The target is large ribosomal subunit protein bL21 from the Terrabacteria group: MYAIIETGGKQIKVVEGQEIYVEKVTADVNESVTFDKVLFIGGDDVKVGAPLIDGATVTAKVEKHGRQKKIDVHKFKPKKNYHRKQGHRQPYTKLVIDKINA

The starting design was a 93-residue helical minibinder: DDDDEEEEVRELLRLAKAFQKELREAKEEAKSSGSDDDDDDDLFRAIAKKVVSSPNFKKLNKIMEKSDNPKVIKALIKFLIQIIDILDPLASA

Predicted starting complex, target first:
Amino acid sequence: MYAIIETGGKQIKVVEGQEIYVEKVTADVNESVTFDKVLFIGGDDVKVGAPLIDGATVTAKVEKHGRQKKIDVHKFKPKKNYHRKQGHRQPYTKLVIDKINA
Amino acid sequence: DDDDEEEEVRELLRLAKAFQKELREAKEEAKSSGSDDDDDDDLFRAIAKKVVSSPNFKKLNKIMEKSDNPKVIKALIKFLIQIIDILDPLASA
């Protein structure tokens, strides 16, 4: 069984027990997060949203918070004259999918 | 690996196109026969039944469930959103 959920303006496929990376959420590590924007449920049971499936949720547990390493020449050289801030690190949250509630 | 990936995506697109055609035909058929009935729930239920029972959809669903290829998953999600748009009640406005 899998679900397509919408979060952070993106659509992702999730399966129970899967580790996913999403835009940072405010929940603390080991807290549960509930996604209530379920577009599609597939596999053994199939449900199609119009546009969302009412009453369907996906629960996940926060594994950790982090930030992406994107533009960081600082890692292997002690250079601090980098005046550009655009290449900052995008915050993310690692989740483990707990349950797909159809 | 890239060649296998491209072939899987091509098969996906073929199935998706065939299924989209089935969905449009079902929507048009339901609108024509539903002109005597003004219940939009019956229209949606008829289309939803066609979605879940279609052989083309069952193949797509199996690919989606089994695949962990990012390109295939991205293409499938894009296609599924197009299906939801076809079923969206606001599209009748």

The site combined target strands, bearing Tyr2, Ile4, Gln11, Lys13, Leu39 and Phe40, with a loop running through Gly43, Val46, Val48, Ala50 and Pro51. Binder helix 3 lay against target Tyr2 and Lys13, helix 4 ran across the strands to the loop, and helix 2 touched the loop as well. All structures and binding effects described here come from a structure prediction model, not from experiments. Each step was compared with the reference, the best design up to that point.

## Step 1: N61M and I77W

By the model, N61M with I77W made the design far less likely to bind. Binder Asn61 had hydrogen-bonded to target Tyr2 and the Gly43 backbone, while binder Ile77 rested on target Ile4, Gln11 and Ile12. The variant could not be placed reliably, so lost hydrogen bonds and an oversized indole are only plausible causes.

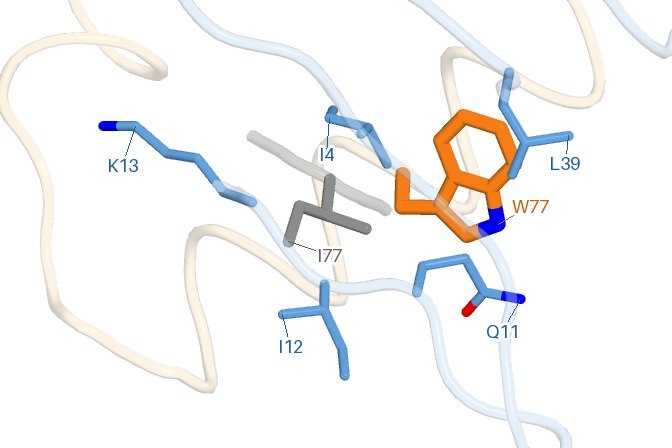
I77W near target Ile4, Gln11 and Ile12, with the old side chain gray, the new one orange and target residues blue. Each close-up shows one of several predicted models, with close polar atoms joined by dashes; the discussion ignores those that don't recur across predictions.

## Step 2: D37G and N61D

D37G and N61D left the predicted chance of binding about the same, and the reference stood. Binder Asp61 kept the hydrogen bonds to target Tyr2 and Gly43, as suits an acceptor of asparagine's size. The binder's loop position 37 made no lasting contact, and its Leu87 came off target Val48.

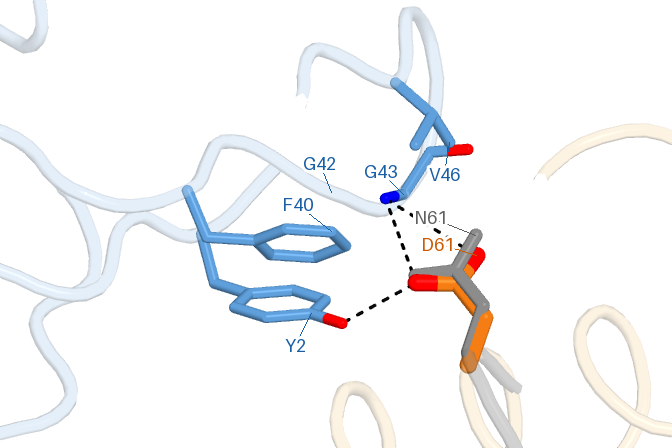
N61D beside target Tyr2, Gly42 and Gly43.

## Step 3: F44L, V52I and F57Y

The model judged F44L, V52I and F57Y together less likely to bind. Binder Phe44 had touched target Ala50, binder Val52 target Val46, and binder Phe57 target Phe40 and Val46. These nonpolar contacts may be sensitive to shape or an added hydroxyl, but no dependable complex emerged to show it.

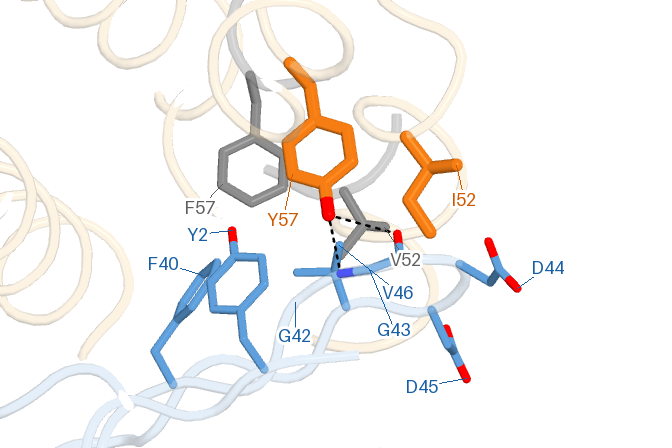
F57Y and V52I with target Phe40 and Val46.

## Step 4: E65L, S67R and I84V

With E65L, S67R and I84V, predicted binding became less likely. Binder Glu65 had leaned on target Tyr2, binder Ser67 had a backbone hydrogen bond with target Lys13, and binder Ile84 covered target Leu39, Gly49 and Pro51. Removing a negative charge near target Asp44 perhaps failed to offset disruption elsewhere, although the new placement was too uncertain to read.

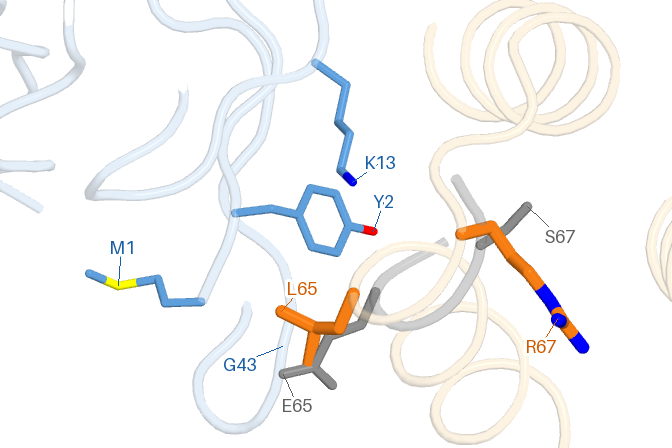
E65L and S67R near target Tyr2 and Lys13.

## Step 5: N61D, M64A and D88V

Combining N61D, M64A and D88V made binding more likely in the model, and all three entered the reference. On binder helix 4, Asp88 had lacked a steady partner, whereas Val88 met target Ala50 and Pro51, extending the hydrophobic face. Binder Ala64 gave up methionine's packing against target Ile4 and Lys13 but kept the Tyr2 contact and the backbone hydrogen bond with Lys13. Binder Asp61 added packing against target Tyr2 and Gly42, and binder Val51 reached target Val48. A smaller residue at 64 may have let helix 3 settle closer, though the credit cannot be divided.

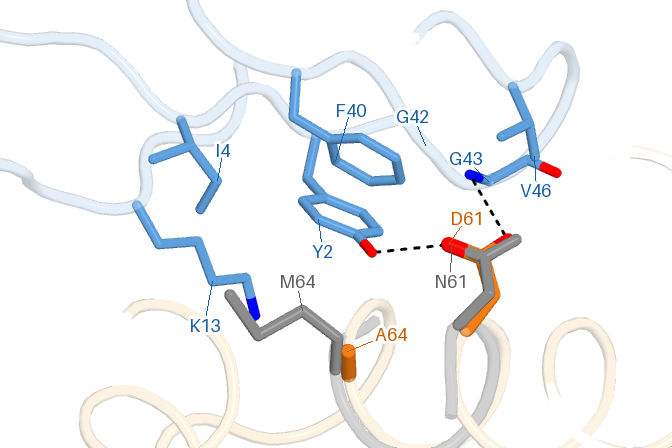
N61D and M64A among target Tyr2, Ile4, Lys13 and Gly43.

## Step 6: D39T and A48I

D39T plus A48I lowered the modelled likelihood of binding. On binder helix 2, Ile48 gained target Val48 while Val51 lost it. Binder Asp61 also left target Gly42, although binder Leu80 picked up target Ile4. Since binder position 39 stayed clear of the interface, the added bulk at 48 may have nudged the helices out of register.

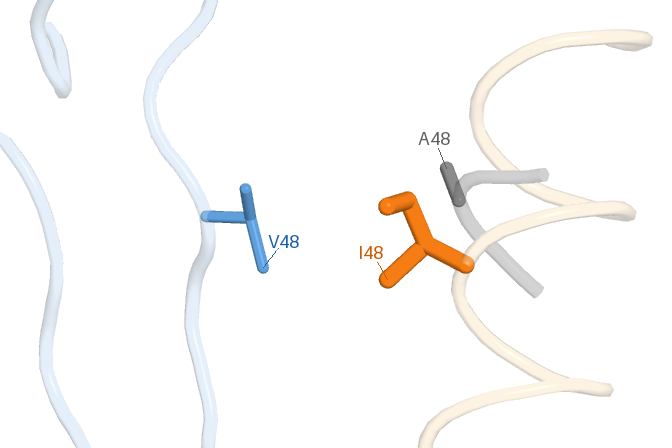
A48I opposite target Val48.

## Step 7: S33A and A64L

The design carrying S33A and A64L was predicted less likely to bind. Binder Leu64 reached only what alanine already had, target Tyr2 and Lys13, and binder Val51 lost target Val48. With binder position 33 making no stable contact, leucine may have acted as a spacer.

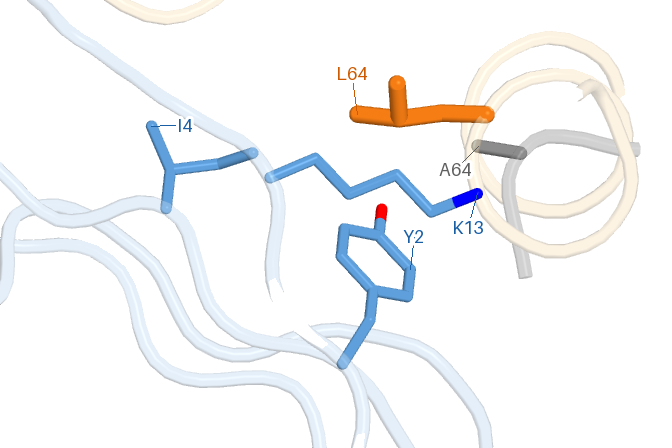
A64L with target Tyr2, Ile4 and Lys13.

## Step 8: D39T, V52K and I81L

D39T, V52K and I81L raised the computed likelihood of binding and were carried forward. Binder Lys52 grazed target Asp45 as well as Val46, possibly adding a favorable charge pairing. Binder Leu81 only brushed target Gln11 and Leu39, where isoleucine had packed against Gln11, and binder Thr39 found no partner. Such light contacts do not clearly explain the gain.

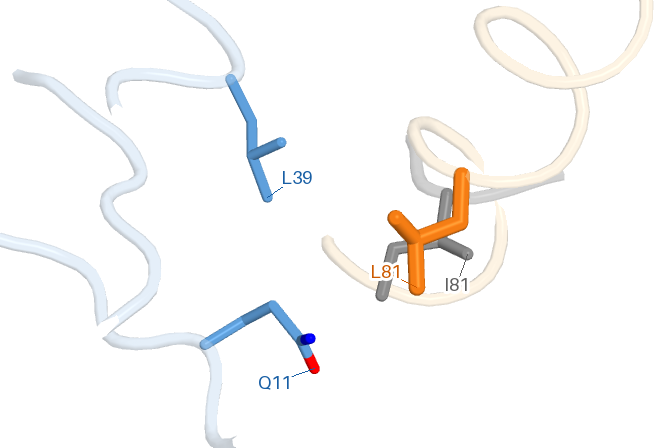
I81L near target Gln11 and Leu39.

## Step 9: E65D and A93Q

After E65D and A93Q, the model rated binding more likely, and this became the reference. Binder Asp65 lost glutamate's hydrogen bond to the target Met1 backbone but gained packing against target Gly43, keeping Tyr2 and Lys13. The shorter acid may fit this edge more snugly, though binder Gln93, despite lacking a steady contact, cannot be excluded.

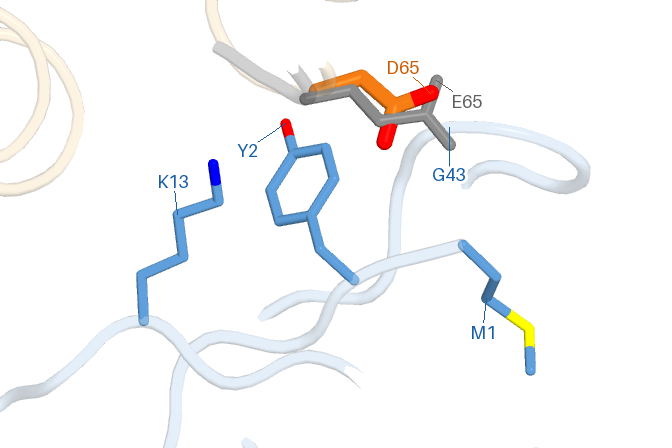
E65D beside target Met1, Tyr2, Lys13 and Gly43.

## Step 10: D61E and V88A

Binding looked far less likely to the model with D61E and V88A. Binder Glu61 kept its hydrogen bonds and added packing against target Tyr2 and Phe40, yet binder Ala64 and Leu76 lost target Tyr2, and binder Asp65 lost target Gly43. The extra methylene may have propped its neighbors away. Binder Ala88 still touched target Ala50 and Pro51, with less nonpolar surface to offer.

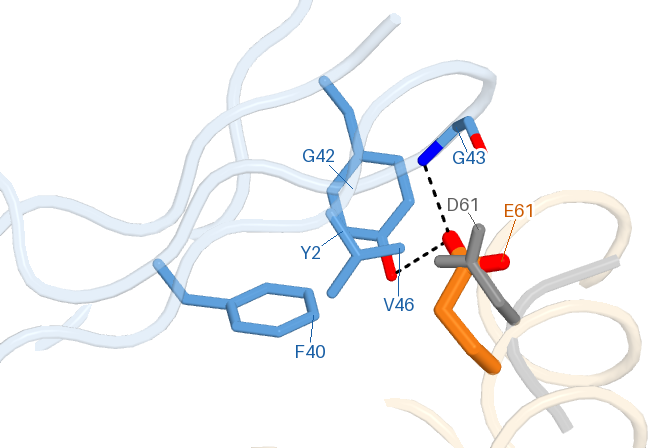
D61E with target Tyr2, Phe40, Gly42 and Gly43.

## Step 11: D61T, A64Q and L76M

D61T, A64Q and L76M sharply reduced the predicted chance of binding. All three binder positions had contacted target Tyr2, and no trustworthy arrangement remained. Threonine may not reproduce aspartate's hydrogen bonds, and glutamine may crowd the ring.

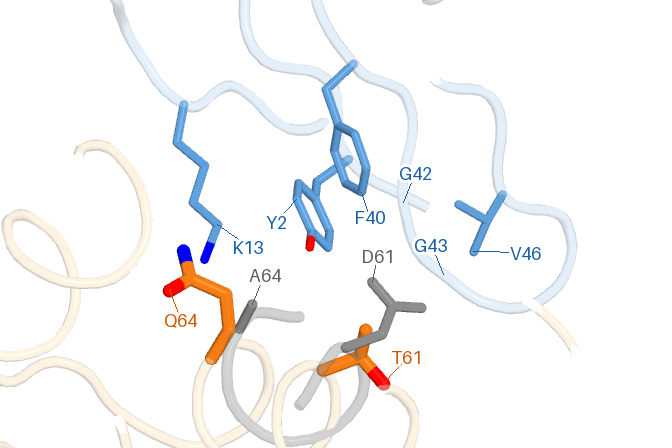
D61T and A64Q around target Tyr2, Lys13 and Gly43.

## Step 12: A16G, E28A and A64L

A16G, E28A and A64L gave a design less likely to bind, by the model. Binder Leu64 again added no partner, and binder Leu76 slipped off target Tyr2. The other edits lay away from the interface on binder helix 1, although glycine could have loosened that helix.

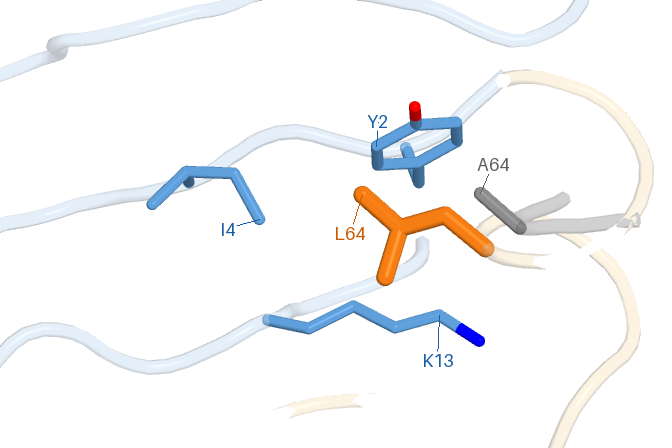
A64L facing target Tyr2, Ile4 and Lys13.

## Step 13: D1G and D2P

The model found binding more likely with D1G and D2P, so both joined the reference. Neither binder position touched the target steadily before or after, so contacts offer no explanation. Proline often suits the start of a helix, and trimming this very acidic terminus might help the fold.

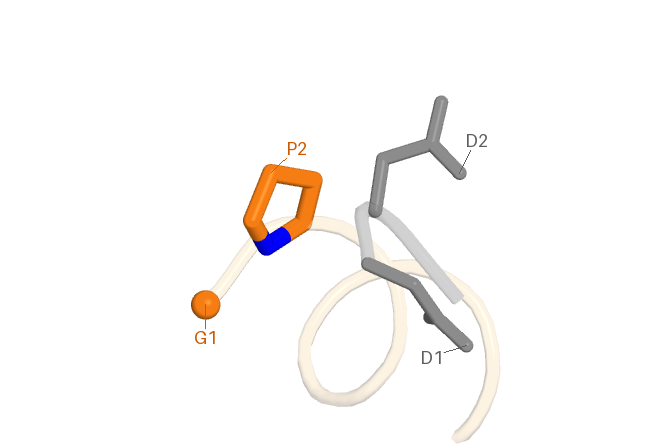
D1G and D2P, with the old binder laid onto the new pose and no target residue near enough to draw.

## Step 14: A64W and I73W

A64W with I73W left the design far less likely to bind in the prediction. Binder Ala64 had sat against target Tyr2, and binder Ile73 against target Lys13. Two indoles probably exceeded the available room, but the model settled on no convincing complex.

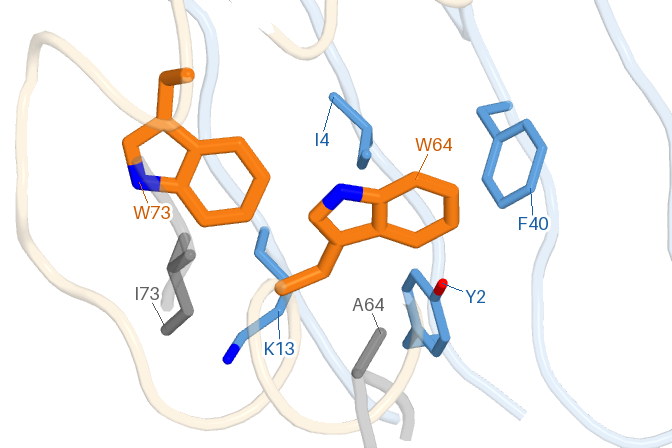
A64W and I73W near target Tyr2, Ile4 and Lys13.

## Step 15: V9F, V51I and D65E

With V9F, V51I and D65E, modelled binding was about as likely as before, and the reference was retained. Binder Glu65 regained the target Met1 hydrogen bond but sat near the like charge of target Asp44. Binder Ile51 reached target Val48, binder Leu76 lost target Tyr2, and binder Phe9 stayed uninvolved. Gains and losses may have cancelled, which cautions against calling Asp65 essential.

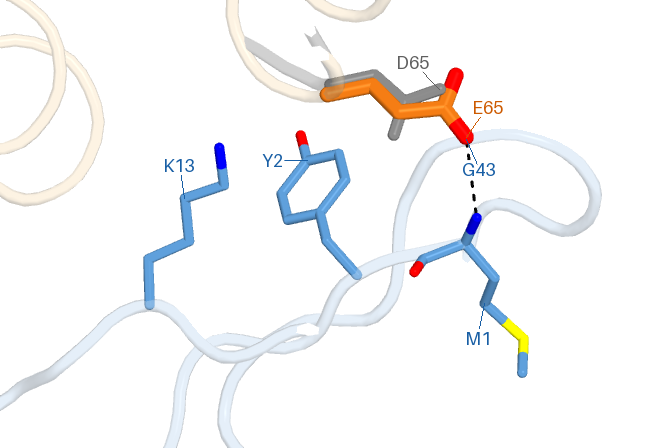
D65E beside target Met1, Tyr2 and Lys13.

## Step 16: A64L, L80I and L90I

The computed likelihood of binding fell steeply with A64L, L80I and L90I. Binder Leu64 added packing against target Lys13 and binder Ile80 against target Ile4, but binder Leu76 again lost target Tyr2. Binder position 90 had no steady contact. The drop exceeded those of the other Leu64 variants, so the beta-branched isoleucines may also have strained helix 4.

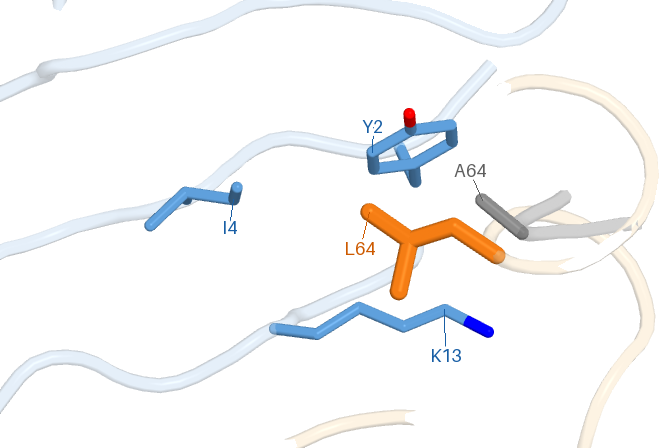
A64L alongside target Tyr2, Ile4 and Lys13.

## The design and its target

The best design came from step 13 and was, by the model, far more likely to bind than the start. It carried D1G, D2P, D39T, V52K, N61D, M64A, E65D, I81L, D88V and A93Q.

Its sequence: GPDDEEEEVRELLRLAKAFQKELREAKEEAKSSGSDDDTDDDLFRAIAKKVKSSPNFKKLDKIADKSDNPKVIKALIKFLLQIIDILVPLASQ

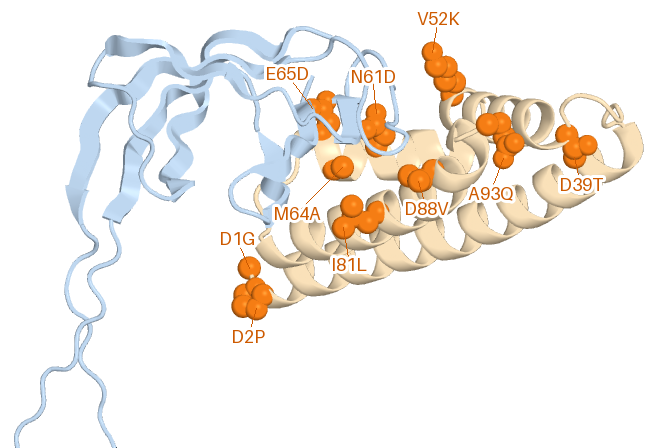
The final complex, target pale blue and binder pale orange, with side chains that differ from the start as orange spheres.

The predictions favor a close fit around target Tyr2, Lys13 and Gly43. On the binder, that means a short hydrogen-bond acceptor at 61 (aspartate or asparagine), a small residue such as alanine at 64, and either acid at 65, supported by Ile73 and Leu76. Binder positions 64, 65 and 67 share backbone hydrogen bonding with target Lys13.

They also favor a continuous hydrophobic face, with binder Phe57, Ile77, Leu80 and Ile84 over target Ile4, Leu39 and Phe40, and binder Phe44, Leu87 and Val88 over target Val48, Ala50 and Pro51. They disfavor longer or beta-branched residues at binder 61, added bulk at 48 or 64, and tryptophan at 73 or 77. Every step combined edits, so these preferences remain inferences, best supported at the repeatedly varied positions 61 and 64.